Side-chain replacements in a minibinder against a DUF6848 protein

The target is a DUF6848 domain-containing protein from Eubacteriales, or possibly one domain of it. Its site combines a helical surface with the exposed edge of a beta strand and nearby loops.

Target sequence: MQEIIEEKEDLKIGVIDEENLKAKYGKVYKVEVEIEDISEEFTFYFKAPNSASLNRYIKNASKKHLQAGIDFAQENVIEEQIEQFKNTIKDYVGISQMVATKLLGFLGFTDNVTAKKL

Starting binder, 66 residues: SIYAAFFRMGEKDAEKLLREVVPRWSKELGISENEAYFLFLKRFAEWADENLKIRTYLDGIVIDSN

Folding the sequences together gives this model.
Amino acid sequence: MQEIIEEKEDLKIGVIDEENLKAKYGKVYKVEVEIEDISEEFTFYFKAPNSASLNRYIKNASKKHLQAGIDFAQENVIEEQIEQFKNTIKDYVGISQMVATKLLGFLGFTDNVTAKKL
Amino acid sequence: SIYAAFFRMGEKDAEKLLREVVPRWSKELGISENEAYFLFLKRFAEWADENLKIRTYLDGIVIDSN
């Protein structure tokens, strides 16, 4: 029944099932951002970047600064939110750059370490 | 602030801003453009931490909050 399927999906969508995300992706970071002056709140989940994703960010950051951060954030957002994330950063590109910085921090990287490796 | 503006820009405007800021900071501070870019990101991250409400969770536990 379409309604029964929708109820199960609505329950998961209305309350993100973090156990399912952990089973699918392993380590998952939930990032909440509230923008006070427009009463907007964004919630995105990111898988832990693997070495290939990190290496792409480090390599590309020296050439395409903004795009490197966008790509790094987009490829690590969970698949369920990729279109929502893309739409959000069209107007708030800074979210992608803030996320890129957060992900590096969670992996133990700092500006000095990243700059030296680049 | 420059960071408040950057946060709310689309990609085209943000790219234009960085094309001005990064080479200028590189020249003024005597650092590479890559170093200048990551300095901008560091300052932007500090601005975000002071001006937005940001919370990060791992396994249901808050691991970073401002």

Every structure and outcome here is computed, and none has been checked by experiment. Each trial makes replacements in the working design, the best so far, and is compared with it. Replaced residues always belong to the binder.

1. What happens with Lys53Tyr and Asp59Ile? Lys53, in the binder's first strand, pairs backbones with target Glu34 and rests against it, while Asp59, in a loop, forms a salt bridge with target Lys22. Prediction: the variant binds far more weakly in the model. Tyr53 keeps the old contacts, and Ile59 meets target Glu18, Lys22, Val28 and Tyr45, bonding to the Val28 backbone. Putting hydrophobic groups beside these charges may outweigh the added packing.

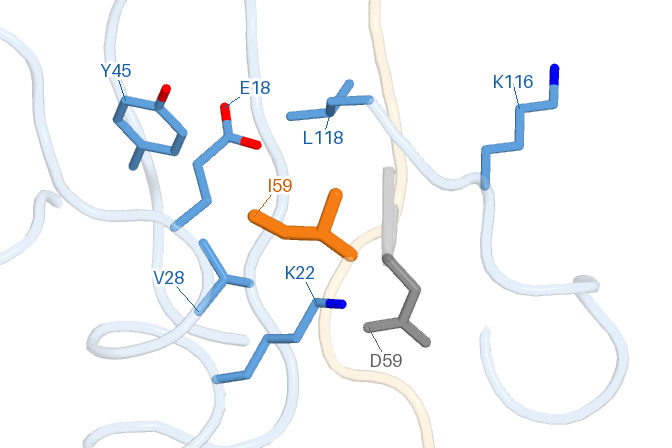
Asp59Ile near target Glu18, Lys22, Val28 and Tyr45, with the old side chain gray, the new one orange and target residues blue. Each close-up shows one of several predicted models, with close polar atoms joined by dashes; some don't hold up in repeat predictions, and the text doesn't count them.

2. How do Phe38Val and Thr56Val fare? Phe38, in the third helix, touches target Ala61, and Thr56, in the first strand, lies against target Tyr29 and Phe106. Prediction: the calculation favors the pair, which enters the working design. Val38 makes no lasting contact, while Val56 adds target Val31 to its neighbors. Trading a hydroxyl for a methyl plausibly suits this hydrophobic patch, though either replacement could be responsible.

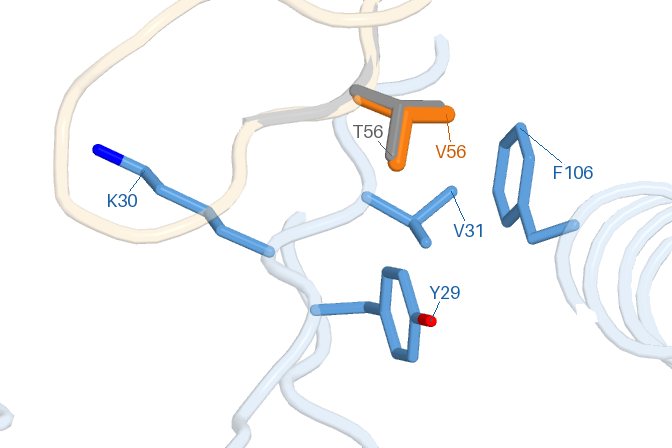
Thr56Val with target Tyr29, Lys30, Val31 and Phe106.

3. What follows from Asn34Gln and Tyr57Pro? Asn34, in the third helix, touches target Ser62 and hydrogen-bonds to His65. Tyr57 pairs with the backbone of target Lys30, lies over Lys30 and Glu32, and hydrogen-bonds to the latter. Prediction: the result is far inferior by the score. The binder shifts, Gln34 only grazes the target, and Pro57 retains just its packing against Lys30. Proline has no backbone NH to donate, which probably disrupts the strand pairing.

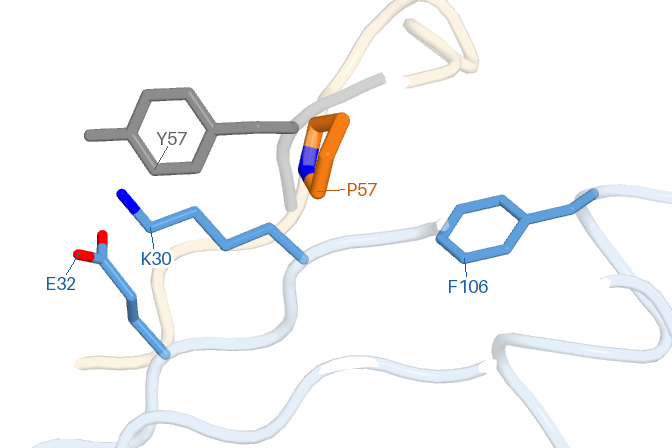
Tyr57Pro with target Lys30, Glu32 and Phe106.

4. What about Ala45Thr and Arg55Gln? Ala45, in the third helix, brushes target Thr101, and Arg55, in the first strand, pairs backbones with target Glu32. Prediction: the score is essentially unchanged, so the working design stands. Thr45 sits more fully against Thr101, and Gln55 preserves the pairing. A bond made by the backbone seems not to need arginine's charge.

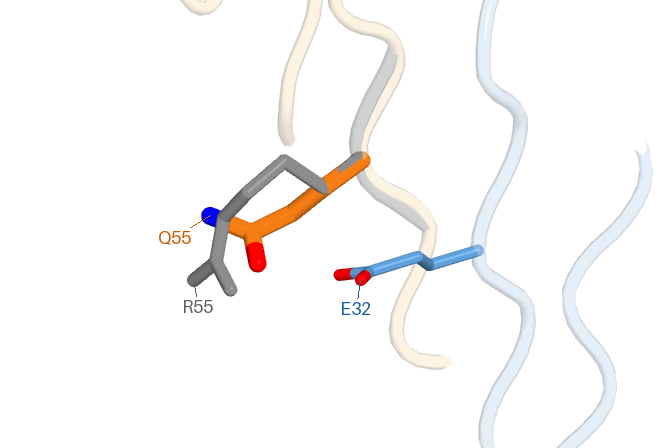
Arg55Gln beside target Glu32.

5. Where do Met9His and Glu46Asp lead? Met9, in the loop after the first helix, forms a backbone hydrogen bond with target Val93, while Glu46, in the third helix, has no regular target partner. Prediction: the calculation disfavors this variant. His9 keeps the bond, and Asp46 remains out of contact. Binder Tyr37 loses a hydrogen bond to the backbone of target Leu66, but so did it in the neutral fourth trial, leaving the decline unexplained.

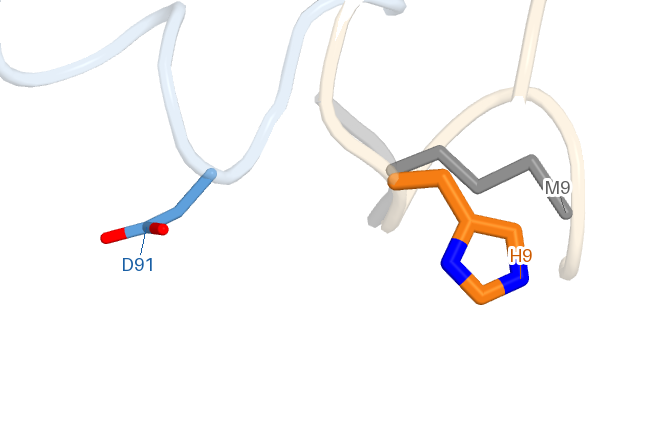
Met9His beside target Asp91.

6. What comes of Asn34Ser and Lys53Arg? Asn34 contacts target Ser62 and His65, and Lys53 runs alongside target Glu34. Prediction: the two designs score about equally. Ser34 scarcely reaches its neighbors, while Arg53 keeps the pairing and adds a salt bridge to Glu34. A gain may offset a loss, or both may matter little.

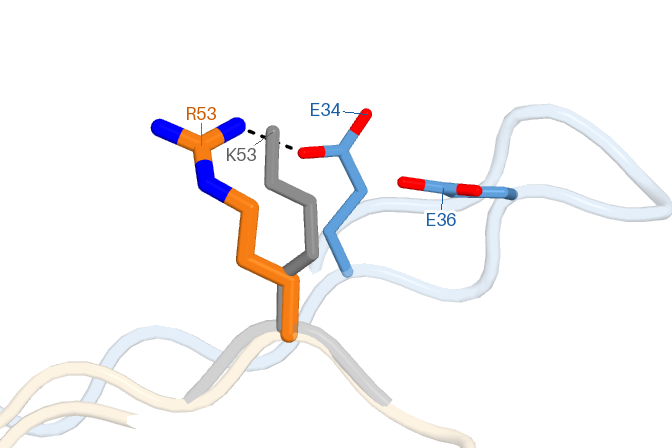
Lys53Arg with target Glu34 and Glu36.

7. How does the interface respond to Phe6Leu and Glu11Asn? Phe6, in the first helix, rests on target Leu66 and Gln97, and Glu11, in the second, touches target Ile70. Prediction: binding is computed to be much weaker. Asn11 stays against Ile70 and gains a hydrogen bond to target Gln67, but Leu6 makes only glancing contacts, and binder Phe44 leaves target Met98. The smaller leucine may underfill the space that the ring occupied.

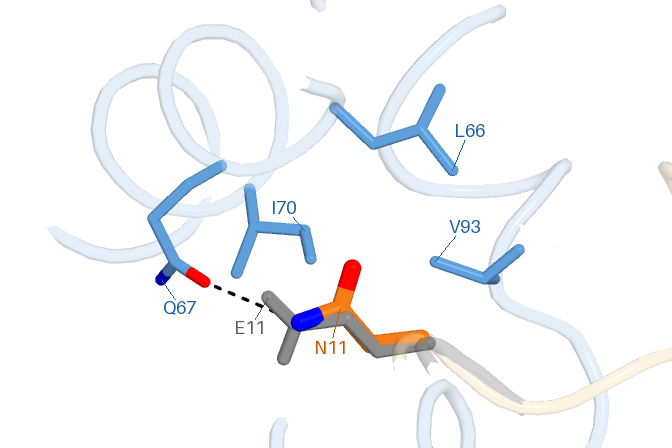
Glu11Asn with target Leu66, Gln67, Ile70 and Val93.

8. What is the effect of Glu33Asp and Tyr57Trp? Glu33, in the third helix, just reaches target His65, while Tyr57 packs and hydrogen-bonds at target Lys30 and Glu32. Prediction: the calculation has no real preference. Asp33 remains marginal, and Trp57 reproduces tyrosine's contacts. Tryptophan offers a flat ring, a side-chain donor and a backbone NH, so it can apparently do the same job.

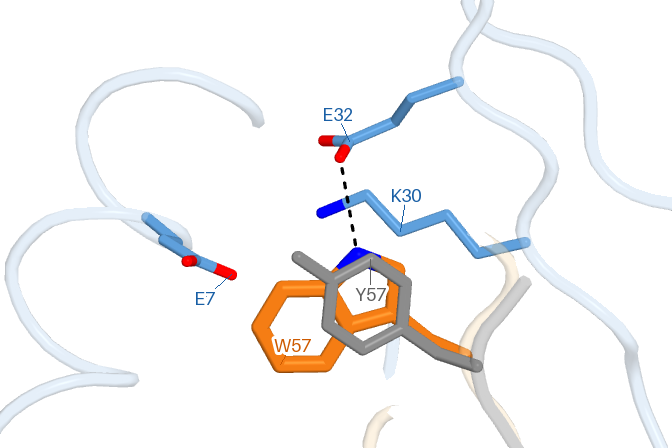
Tyr57Trp with target Glu7, Lys30 and Glu32.

9. How do Met9Asn and Phe44Trp perform? Met9 bonds to the backbone of target Val93, and Phe44, in the third helix, sits against target Gly94, Gln97 and Met98. Prediction: the pair is strongly disfavored by the calculation. Both new residues keep those contacts, and nearby backbone bonds appear. However, binder Asn34, Tyr37 and Asp49 lose interactions with target Ser62, His65 and Lys102, respectively. The bulkier ring may displace the third helix, though Asn9 could also contribute.

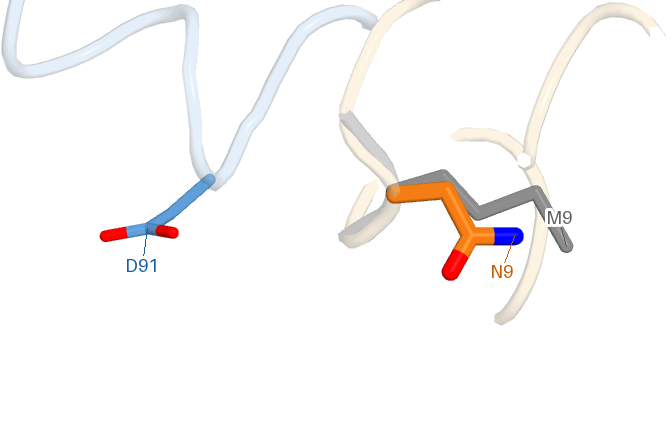
Met9Asn beside target Asp91.

10. What do Phe7Leu and Asp59Asn bring? Phe7, in the first helix, contacts target Ile35, Tyr92, Gly94 and Ile95, with a backbone bond to Gly94. Asp59 pairs its charge with target Lys22. Prediction: this variant is expected to bind more tightly and becomes the working design. Leu7 gives up only Tyr92. Asn59 loses the salt bridge but still touches Lys22, and it hydrogen-bonds to the backbones of target Gly26 and Val28. Binder Met9 also gains a backbone bond to target Asp91. The added bonds may secure both loops, although neither replacement is tested alone.

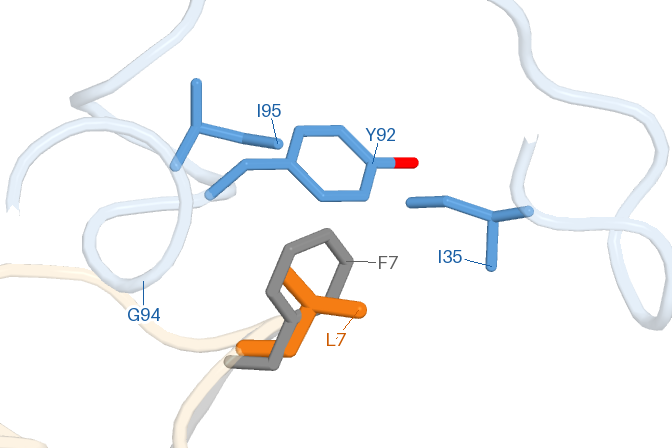
Phe7Leu with target Ile35, Tyr92, Gly94 and Ile95.

11. What results from Glu35Gln and Phe44Val? Both lie in the third helix, where Glu35 now touches target Leu118 and Phe44 covers target Gly94 and Met98. Prediction: the score falls far below that of the working design. Neither new residue holds a contact, and binder Phe6 and Leu7 lose some of theirs. Valine probably leaves a gap, since target Gly94 has no side chain to help fill it.

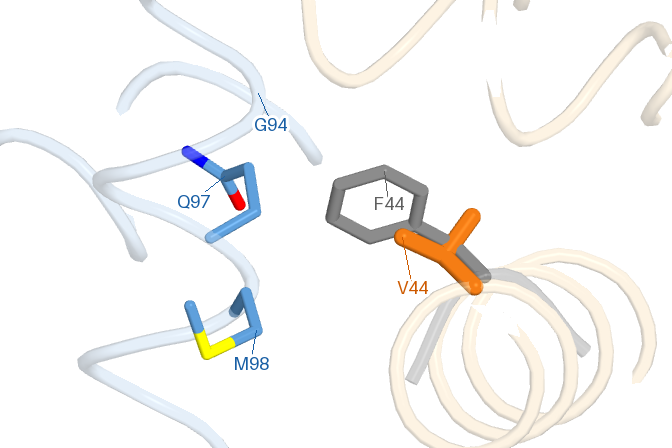
Phe44Val with target Gly94, Gln97 and Met98.

12. How do Tyr37His and Lys53Arg compare? Tyr37, in the third helix, lies on target His65 and hydrogen-bonds to Gln97 and the backbones of His65 and Leu66. Lys53 now contacts target Glu34 and forms a salt bridge with Glu36. Prediction: modelled binding stays about level. His37 keeps only the packing, while Arg53 bridges both glutamates. Tyrosine's hydrogen bonds may be dispensable, or small gains elsewhere may compensate.

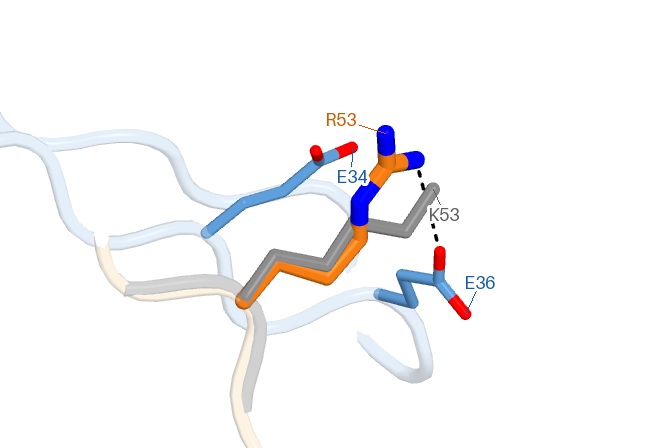
Lys53Arg with target Glu34 and Glu36.

13. What happens with Arg55Lys and Ile63Trp? Arg55 pairs with the backbone of target Glu32, and Ile63, in the second strand, nestles against target Tyr29 and Phe106. Prediction: the variant is inferior by the score. Lys55 maintains the pairing, but Trp63 loses Tyr29, and neighboring binder Asp64 loses Phe106. Since glutamine was tolerated at 55, a poor fit for tryptophan is the likelier cause.

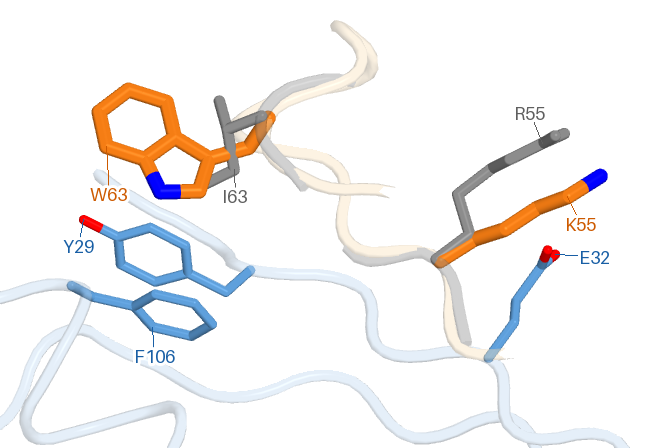
Ile63Trp and Arg55Lys with target Tyr29, Glu32 and Phe106.

14. And Tyr57Phe with Asn59Ile? Tyr57 hydrogen-bonds to target Glu32 while pairing with Lys30, and Asn59 touches target Lys22 and bonds to the Gly26 and Val28 backbones. Prediction: the model expects much weaker binding. Phe57 loses the Glu32 bond. Ile59 meets target Glu18, Val28 and Tyr45 but keeps only its backbone-to-backbone bond, and binder Ile63 comes away from target Tyr29 and Phe106. Both trials containing Ile59 fare badly, suggesting that this loop needs a polar side chain.

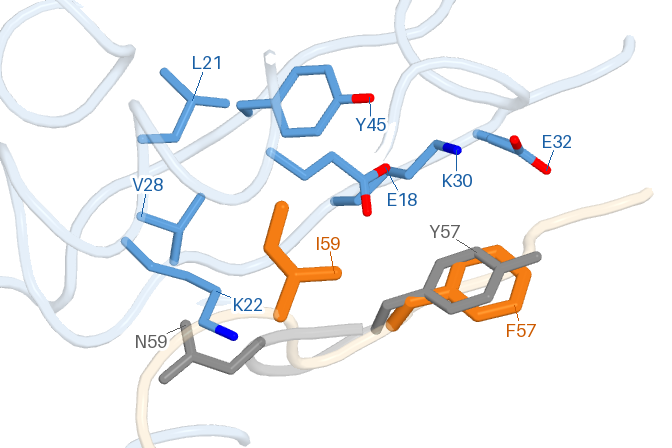
Asn59Ile and Tyr57Phe with target Glu18, Lys22, Val28, Lys30, Glu32 and Tyr45.

15. What do Glu11Pro and Val62Leu do? Glu11 touches target Ile70, while Val62, in the second strand, has no consistent target contact. Prediction: there is no appreciable change in the score. Pro11 reaches target Ile70, Lys90 and Val93, and Leu62 stays clear. Proline is often tolerated at the start of a helix, as here. Binder Tyr57 also loses its bond to target Glu32, hinting that this bond is not essential.

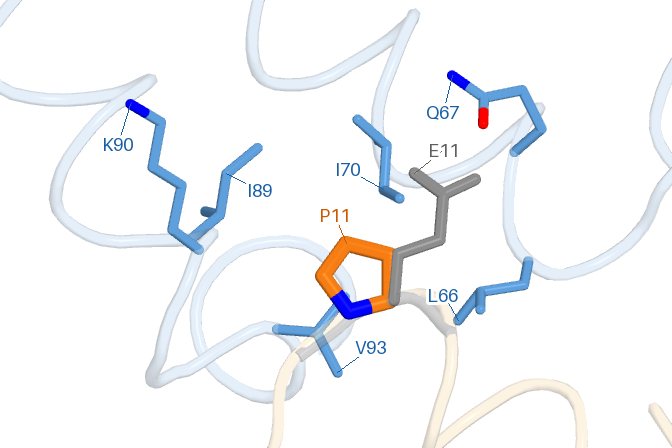
Glu11Pro with target Leu66, Gln67, Ile70, Ile89, Lys90 and Val93.

16. How do Met9Lys and Arg55Gly fare? Both old residues bond through their backbones, Met9 to target Asp91 and Val93, and Arg55 to target Glu32. Prediction: the calculation prefers the working design. All these bonds survive, so the contacts explain little. Glycine may loosen the strand, and methionine may help shape its loop, as every variant lacking Met9 scores lower.

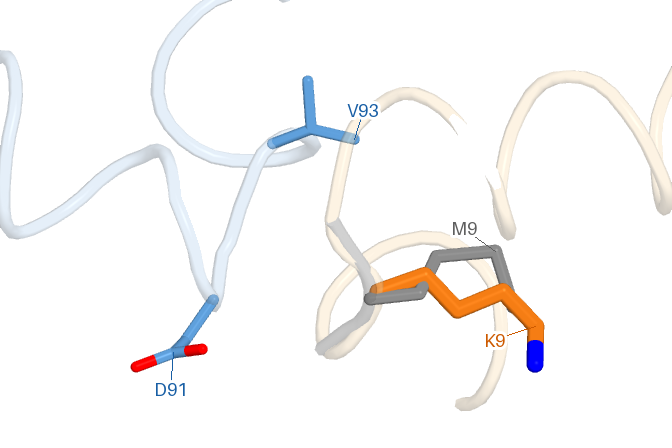
Met9Lys with target Asp91 and Val93.

The best design overall comes from trial 10 and carries Phe7Leu, Phe38Val, Thr56Val and Asp59Asn. It is predicted to bind more tightly than the starting binder, with a confidently modelled interface.

Final sequence: SIYAAFLRMGEKDAEKLLREVVPRWSKELGISENEAYVLFLKRFAEWADENLKIRVYLNGIVIDSN

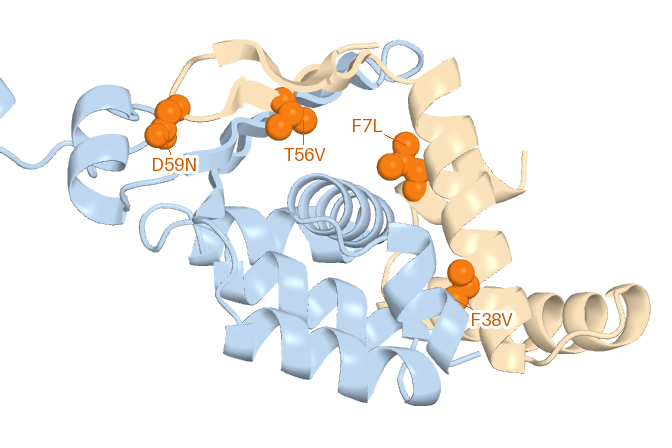
The final complex, with the target pale blue, the binder pale orange and side chains that differ from the start shown as orange spheres.

What does this target want? Because replacements came in pairs, each preference is an inference. The predictions favor a binder strand whose residues 53, 55 and 57 pair with target Glu34, Glu32 and Lys30. Lysine or arginine suits 53, tyrosine or tryptophan suits 57, and a small polar residue, asparagine in the best design, suits 59. Compact hydrophobic side chains, Val56 and Ile63, fit the patch around target Phe106.

On the helical surface, the predictions favor phenylalanine at binder positions 6 and 44 and leucine at 7, gathered around target Gly94, with Met9 retained in the adjoining loop. Positions 11, 34, 37 and 45 allow some variation. The changes to avoid, by the calculation, are proline or glycine in the pairing strand, isoleucine at 59, tryptophan at 63, a smaller residue at 6, and a much larger or smaller one at 44.